Mutational analysis of a nanobody designed against a Sulfolobaceae Mn2+-dependent serine/threonine protein kinase

Target kinase sequence (possibly one domain of the protein): MLKDKFFKPVRLYRDPHVAVEIVAELAASRLGSLAGFPVIEVELADLDGRKGIIMEYLPEKATKHSINISEIMEALAFEEVILNVDLKEEHVLAKNGKAYIIDHGHSFNAWKPLYFIQEIVSKRVTRFNLWSDKESFLRGVEKINSIDEKEVRKVVGEAVNDVVSFEVCKLFDDKLAKETIEISSRIFSFRKSILLSLF

Starting nanobody (VHH) sequence: QVQLQESGGGLVQAGGSLRLSCAASAALTDIDDVGWYRQAPGKERAAAAAADPDGYTDAADSVKGRFTISRDNAKNTVYLQMNSLKPEDTAVYYCAALIGGGWGLLYWGQGTQVTVSS

Structure prediction before any mutation:
Amino acid sequence: MLKDKFFKPVRLYRDPHVAVEIVAELAASRLGSLAGFPVIEVELADLDGRKGIIMEYLPEKATKHSINISEIMEALAFEEVILNVDLKEEHVLAKNGKAYIIDHGHSFNAWKPLYFIQEIVSKRVTRFNLWSDKESFLRGVEKINSIDEKEVRKVVGEAVNDVVSFEVCKLFDDKLAKETIEISSRIFSFRKSILLSLF
Amino acid sequence: QVQLQESGGGLVQAGGSLRLSCAASAALTDIDDVGWYRQAPGKERAAAAAADPDGYTDAADSVKGRFTISRDNAKNTVYLQMNSLKPEDTAVYYCAALIGGGWGLLYWGQGTQVTVSS
Repeated sequence: MLKDKFFKPVRLYRDPHVAVEIVAELAASRLGSLAGFPVIEVELADLDGRKGIIMEYLPEKATKHSINISEIMEALAFEEVILNVDLKEEHVLAKNGKAYIIDHGHSFNAWKPLYFIQEIVSKRVTRFNLWSDKESFLRGVEKINSIDEKEVRKVVGEAVNDVVSFEVCKLFDDKLAKETIEISSRIFSFRKSILLSLF
Repeated sequence: QVQLQESGGGLVQAGGSLRLSCAASAALTDIDDVGWYRQAPGKERAAAAAADPDGYTDAADSVKGRFTISRDNAKNTVYLQMNSLKPEDTAVYYCAALIGGGWGLLYWGQGTQVTVSS
């Protein structure tokens, strides 16, 4: 029963990155929540055999007048550290004036071959700036500094295990699962080390 | 609010074919995922076939090779071509559509009965 929930089904394309995308969504949601950023909570769901992820329905487009705008502005640091190449203004939605960032399916290594990651990993990648400013970005960096590499690896590892246990994609084997944990953790650690330069 | 209307169900002999249609009240270009689900007597509803916005499709193992989902954006219609029908395919068939550009709300039709006689 999915009344008043958004659903994003696993893509039908026969590529293991349909699973890596779901790992990125779960990891971004869980890391963002852990660090106190206003990212939407998502969960795995099976809708009568159609697998995907669900989140709360957010009926409104967010604006810079949202109740929690300061947290949204801080979150630019988070979106940069997770290498979210597809952050857009329409990905900031709201309910009762409180804003949340959605759609992290192109964060971390999702849909990015290694040569492309190597090309962009030292650069600012977000397309939308979350109405942020330098002071807000620096507060976001402080929140990220509280998360160590072991915690990131743990959260990503749990997301990978959940996706494997849910049988999201047969092509997402143990080798790719281990690679996803390693690459995602390295992306986060490296980008954290240069984060002050990405505003 | 999106409305979905199934048609094309009926009684068919085993080995026969039917084509189900699902007319949508919104443009299919605004629909991310479409699917056909079925509920046999005494069973829970289960996915039969799905198509994503990129045109990729999948079908349940029990109907793979026999059922083909397609969409006609010009007619705002989703189809399920059912070939080599078996008595176990007897069910109410529901069209479902996900509306919302990646993350979406799920809408259901009322269902159409398919009965396969031996």

The site lay on the kinase strands containing Phe6 to Pro9 and Ile53 to Met55, together with nearby loops. All structures and binding outcomes described here were predicted by computation, and none was measured in an experiment. Residues are numbered sequentially along each chain, not by an antibody numbering scheme.

In the starting model, nanobody CDR3 lay along the strands. Its Trp103 was surrounded by kinase Phe6, Phe7, Lys8, Val42, Ile53, Ile54, Met55 and Asp103, and its Gly104 formed a main-chain hydrogen bond with kinase Phe7. In the same loop, Leu98 rested on kinase Phe7 and Pro9, and Leu105 on kinase Phe6 and Tyr57. Asp33 of CDR1 met kinase Pro9 and Arg50. From CDR2, Ala50 touched kinase Arg50, while Asp52, Tyr56 and Asp58 gathered around kinase Leu12, Tyr13 and Arg14. Framework residues Tyr37, Arg45 and Ala47 engaged kinase Asp48. Each variant was built on, and compared with, the current lead, which was initially the starting design. All mutations refer to the nanobody.

Asp52Ile, in CDR2, was predicted to bind much more weakly than the starting design. Asp52 had lain against kinase Leu12 and hydrogen bonded to its backbone, whereas the variant could not be placed reliably on the kinase. Isoleucine might seem a natural partner for a leucine, but its branched side chain offers no hydrogen bond and may have fitted this position poorly.

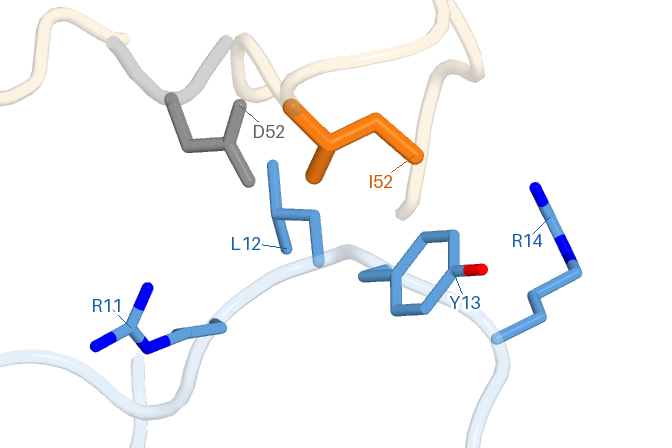
Asp52Ile, overlaid on the earlier design's pose, with the old side chain in gray, the new one in orange and kinase Arg11, Leu12, Tyr13 and Arg14 in blue. The close-ups each come from a single predicted structure, whose polar contacts are dashed; the text counts only contacts that most of the models share.

The CDR1 mutation Ile31Phe was expected to reduce affinity. Neither isoleucine nor phenylalanine made a persistent contact with the kinase, although the hydrogen bond from nanobody Asp52 to the kinase Leu12 backbone disappeared. The larger ring may have shifted the neighboring loops, but the contacts gave no direct explanation.

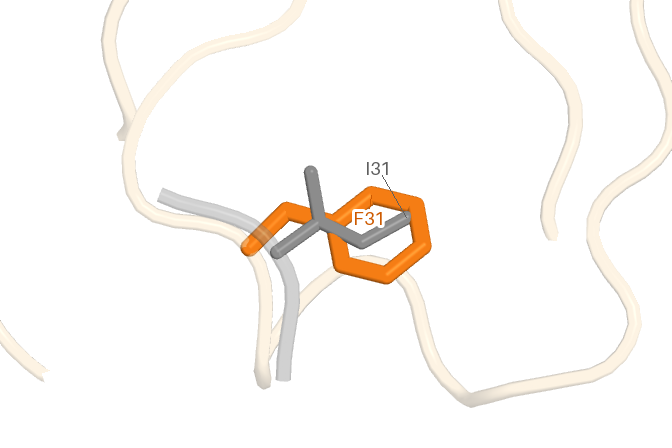
Ile31Phe, with no kinase residue near enough to be drawn.

Leu98Ala, in CDR3, was strongly disfavored by the calculation. The leucine had covered kinase Phe7 and Pro9, and with alanine no dependable binding mode emerged. A lone methyl group probably could not span the nonpolar surface presented by these two rings.

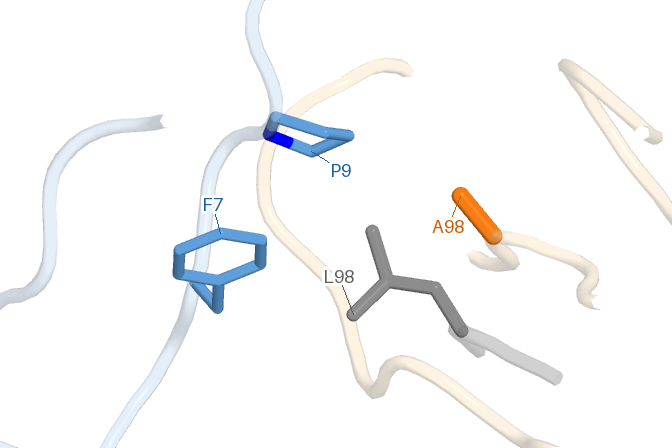
Leu98Ala beside kinase Phe7 and Pro9.

Asp33Asn/Leu98Glu/Gly104Thr underperformed in silico by a wide margin, and its position on the kinase was uncertain. The mutations removed the charge that had paired with kinase Arg50, put a carboxylate where leucine had met kinase Phe7 and Pro9, and added a branched side chain at the main-chain link to Phe7. Each was a plausible liability, and their effects could not be separated.

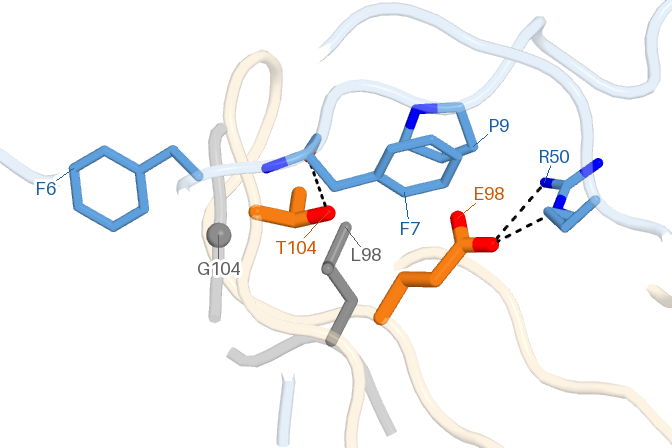
Gly104Thr and Leu98Glu with kinase Phe6, Phe7, Pro9 and Arg50.

Leu98Gly was a far poorer predicted binder than the starting design. No credible complex was obtained once the side chain that had rested on kinase Phe7 and Pro9 was gone. Glycine also makes a loop more flexible, but the similar result with alanine suggested that the loss of nonpolar bulk was explanation enough.

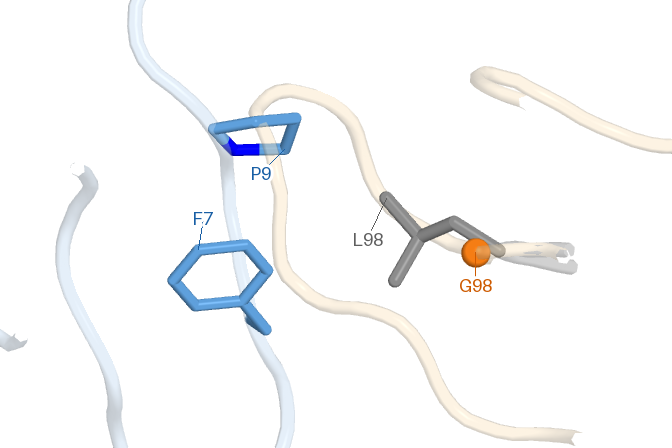
Leu98Gly, superimposed on the earlier design's pose, with kinase Phe7 and Pro9.

For Asp33Asn/Gly104Ser/Leu106Gln, the calculation pointed to a large drop in affinity. Asp33 had formed a salt bridge with kinase Arg50, Gly104 had bonded to the kinase Phe7 backbone, and Leu106 had only grazed kinase Leu47. The variant had no well-defined pose. It was the second to combine a neutral residue at 33 with a side chain at 104, so either change, or both, may have been costly, and a contribution from Gln106 could not be excluded.

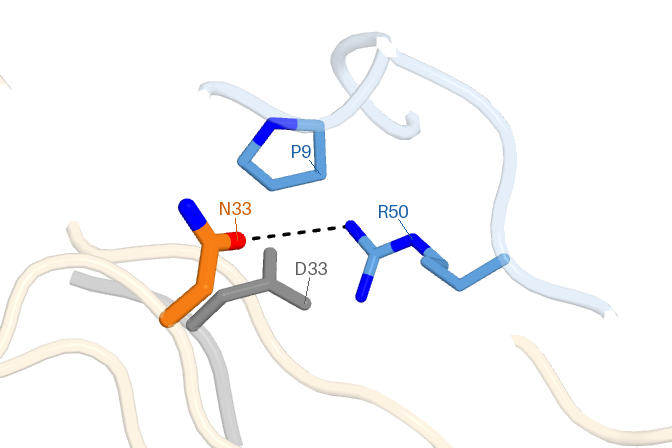
Asp33Asn near kinase Pro9 and Arg50.

Asp33Glu was expected to enhance affinity, and it became the current lead. Glutamate retained the salt bridge with kinase Arg50, although it did not lie against kinase Pro9 as aspartate had. Elsewhere, nanobody Ala50 gained a contact with kinase Leu12, nanobody Ala47 lost one with kinase Gly49, and nanobody Asp52 lost its hydrogen bond to the Leu12 backbone. The extra methylene may have let the charges pair while the nanobody settled into a slightly different position. The result also implied that the Asp52 hydrogen bond was dispensable, and that its loss alone was unlikely to explain the earlier results at positions 52 and 31.

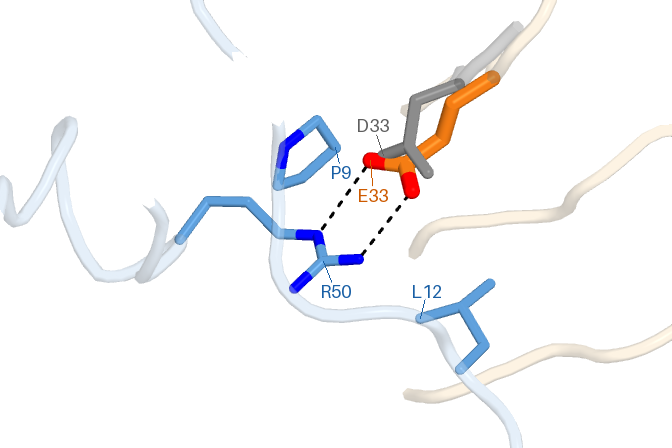
Asp33Glu with kinase Pro9, Leu12 and Arg50.

Relative to the Glu33 lead, the CDR2 mutation Thr57Glu was predicted to bind far more weakly. Threonine had made only marginal contact with kinase Leu12, yet the glutamate variant could not be docked with confidence. So slight a contact did not account for the size of the effect. An added negative charge in a loop already carrying several aspartates may have been unfavorable.

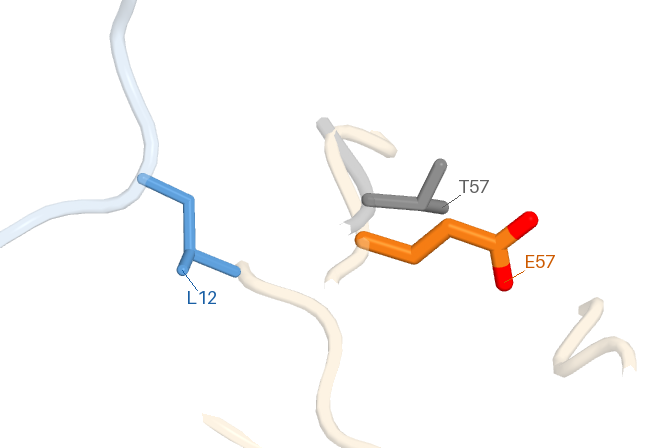
Thr57Glu next to kinase Leu12.

Asp52Glu/Leu105Phe/Leu106Val was heavily disfavored by the calculation and gave no reliable complex. In the current lead, Asp52 had rested on kinase Leu12, Leu105 had contacted kinase Phe6 and Tyr57, and Leu106 had brushed kinase Leu47. A longer acid at 52 or a rigid ring at 105 could have crowded these contacts, and valine could have altered the shape of CDR3, but no single cause was identifiable.

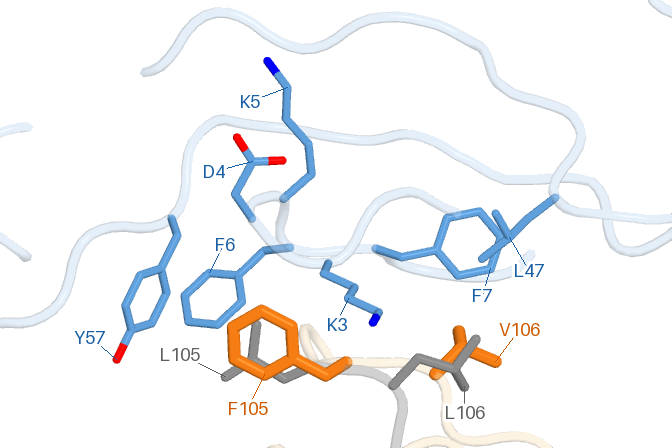
Leu105Phe and Leu106Val with kinase residues including Phe6, Phe7, Leu47 and Tyr57.

Pro53Ser, in CDR2, left predicted affinity essentially unchanged and was not carried forward. Neither residue engaged the kinase in a sustained way. The loop apparently did not depend on the rigidity of proline at this position.

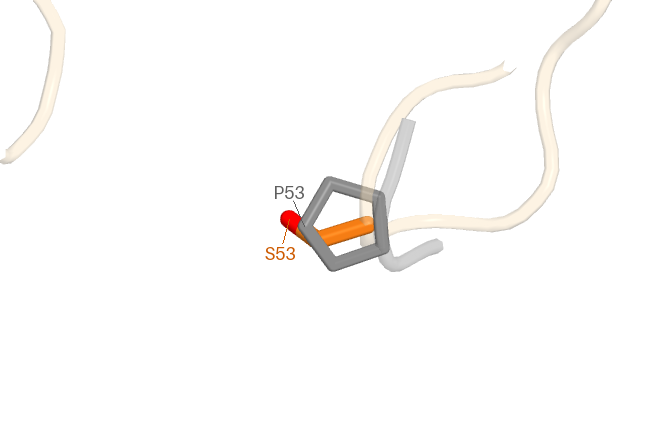
Pro53Ser, with no kinase residue within drawing distance.

Tyr56Val/Leu98Gly/Trp103Ile was a much poorer predicted binder than the current lead, with no trustworthy pose. It shrank the side chains that had contacted kinase Leu12 and Tyr13 (Tyr56), Phe7 and Pro9 (Leu98), and the pocket lined by Phe6, Ile53 and Met55 (Trp103). Because Leu98Gly alone had been strongly disfavored in the starting design, the result said little about the other two mutations.

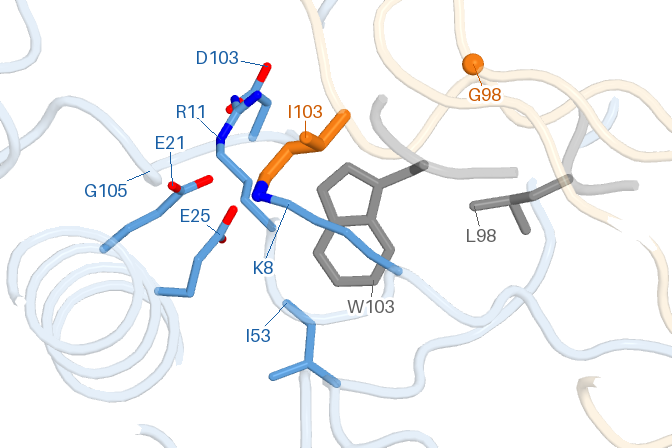
Trp103Ile and Leu98Gly with kinase residues including Lys8, Glu25, Ile53 and Asp103.

A large reduction in affinity was also expected for Asp52Met/Gly102Leu/Trp103Tyr, whose placement remained unresolved. Asp52 had touched kinase Leu12, Gly102 had skimmed kinase Phe7 and Lys8, and Trp103 had occupied the pocket. Tyrosine is aromatic but smaller than tryptophan and may have filled that space incompletely, while leucine added bulk immediately beside it. Methionine at 52 could equally have contributed.

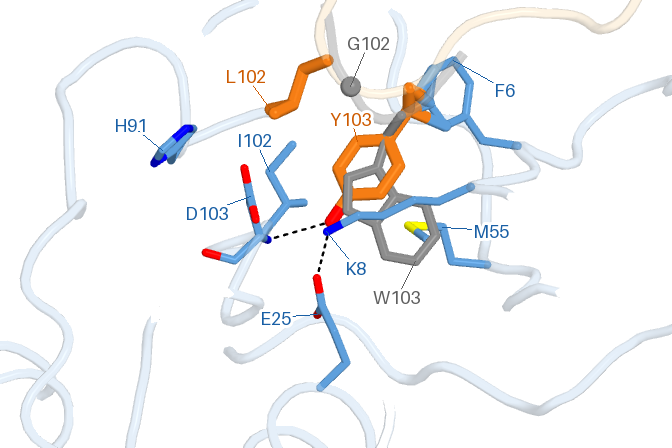
Trp103Tyr and Gly102Leu with kinase residues including Phe6, Lys8, Met55 and Asp103.

Leu98Tyr/Trp103Tyr/Gly104Glu fell far short of the current lead in silico and yielded no convincing binding mode. It altered the CDR3 contact with kinase Phe7 and Pro9, the pocket residue and the main-chain link to Phe7 together. Glycine can approach a strand closely and adopt backbone angles that other residues resist, which might explain why threonine, serine and glutamate at 104 all appeared in disfavored variants. None of them, however, was examined alone.

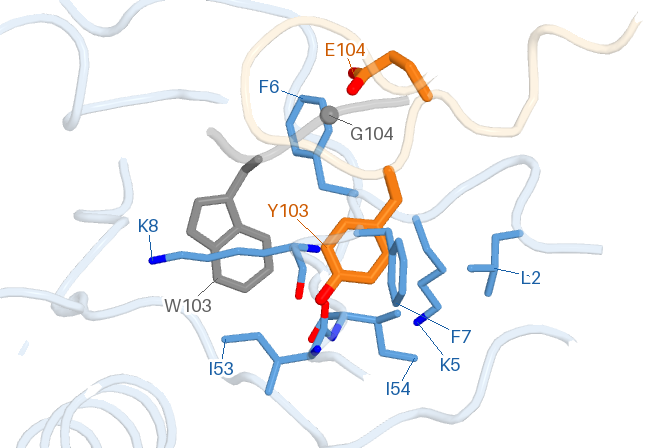
Trp103Tyr and Gly104Glu, overlaid on the earlier design's pose, with kinase residues including Phe6, Phe7, Lys8 and Ile53.

The calculation strongly disfavored Glu33Tyr/Ala50Leu/Leu106Lys, for which no pose could be assigned with confidence. Tyrosine could not reproduce the salt bridge from Glu33 to kinase Arg50. Leucine enlarged the small residue that had fitted against kinase Leu12, and lysine put a charge where Leu106 had lightly touched kinase Leu47. The result was consistent with a preference for an acid at 33 but did not establish it.

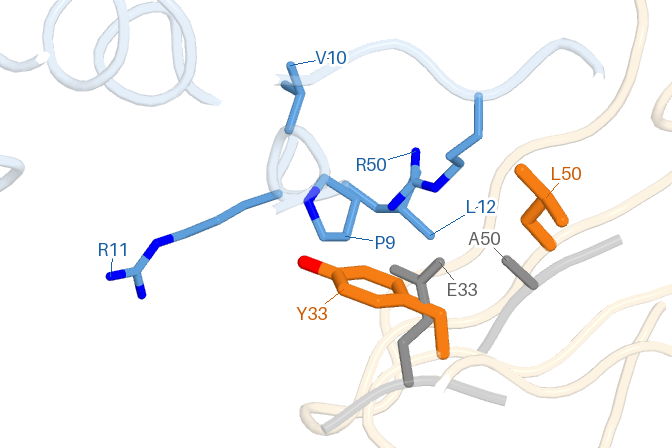
Glu33Tyr and Ala50Leu with kinase Pro9, Val10, Arg11, Leu12 and Arg50.

Asp32Leu/Gly102Ser/Leu106Phe was predicted to bind much more tightly and replaced the Glu33 design as the current lead. Asp32 in CDR1 had had no lasting kinase partner, whereas Leu32 lay against kinase Pro9. Gly102 had only skimmed kinase Phe7 and Lys8, whereas Ser102 hydrogen bonded to kinase Asp103. Leu106 had grazed kinase Leu47, whereas Phe106 packed against kinase Phe7. The two nonpolar residues probably extended coverage of the surface already used by nanobody Leu98, and the small hydroxyl group suited the acidic residue at the pocket. All three gained a contact, so the predicted improvement could not be credited to any one.

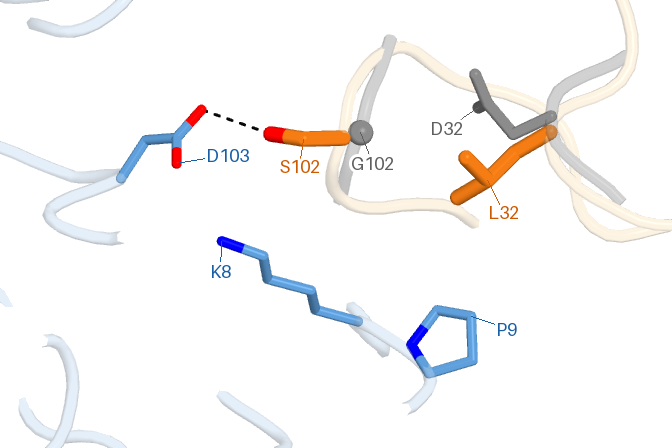
Gly102Ser and Asp32Leu with kinase Lys8, Pro9 and Asp103.

Leu32Val, made in this new lead, was a poorer predicted binder. Valine still touched kinase Pro9, so the contact partners alone did not explain the difference. The shorter side chain, branched closer to the backbone, probably covered the proline ring less well, and leucine was retained.

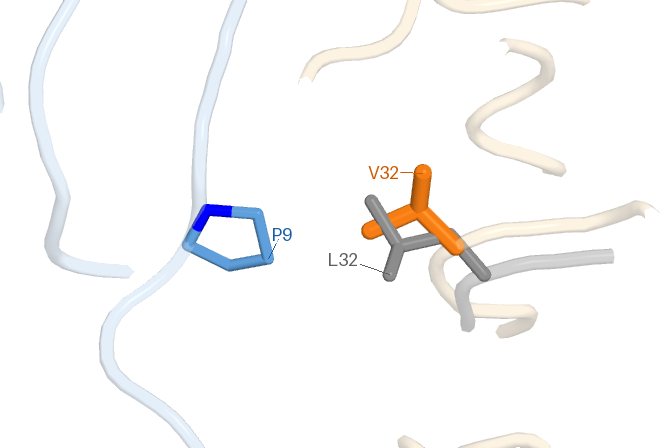
Leu32Val beside kinase Pro9.

Trp103Arg was expected to reduce affinity sharply. Tryptophan had been enclosed by kinase Phe6, Phe7, Lys8, Val42, Ile53, Ile54, Met55 and Asp103, and the arginine variant had no reliable pose. Although arginine could in principle pair with kinase Asp103, a flexible, charged side chain was probably a poor substitute for a broad indole ring in this largely nonpolar pocket. The isoleucine and tyrosine variants, though confounded by other mutations, were compatible with a need for that ring.

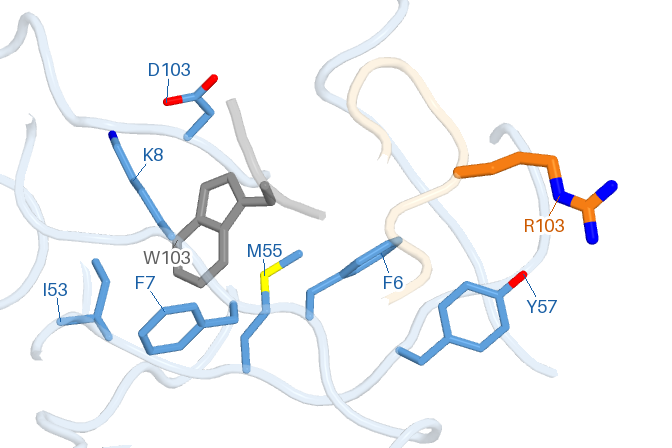
Trp103Arg, superimposed on the earlier design's pose, with kinase Phe6, Phe7, Lys8, Ile53, Met55, Tyr57 and Asp103.

The best design overall was Asp32Leu/Asp33Glu/Gly102Ser/Leu106Phe, a far better predicted binder than the starting nanobody. Its interface was modelled with confidence, and in it Glu33 touched kinase Pro9 as well as Arg50, while framework Trp108 rested on kinase Met1.

Final nanobody sequence: QVQLQESGGGLVQAGGSLRLSCAASAALTDILEVGWYRQAPGKERAAAAAADPDGYTDAADSVKGRFTISRDNAKNTVYLQMNSLKPEDTAVYYCAALIGGSWGLFYWGQGTQVTVSS

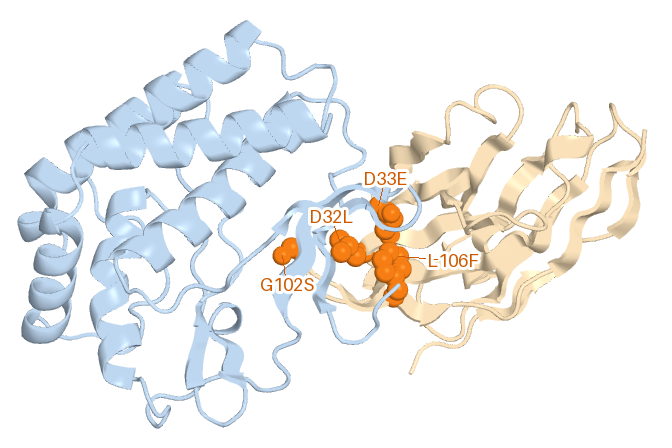
The whole final complex, with the kinase in pale blue, the nanobody in pale orange and the side chains that differ from the starting design as orange spheres.

Taken together, the predictions favored a nanobody that filled the pocket around kinase Phe6, Ile53 and Met55 with Trp103 and covered kinase Phe7 and Pro9 with sizeable nonpolar side chains. Leucine was preferred at 98 and 32, and the best design added Phe106. Among polar contacts, they favored glutamate over aspartate at 33, opposite kinase Arg50, and the best design placed a small hydrogen-bond donor, Ser102, beside kinase Asp103. Nanobody Gly104, Leu105 and Tyr56 stayed at the interface but were changed only in combination, and the framework contacts with kinase Asp48 were never varied. The changes to avoid, according to the calculations, were smaller side chains at 98 or 32, arginine at 103, isoleucine at 52, glutamate at 57 and phenylalanine at 31, and, less certainly, loss of the acid at 33 or addition of a side chain at 104.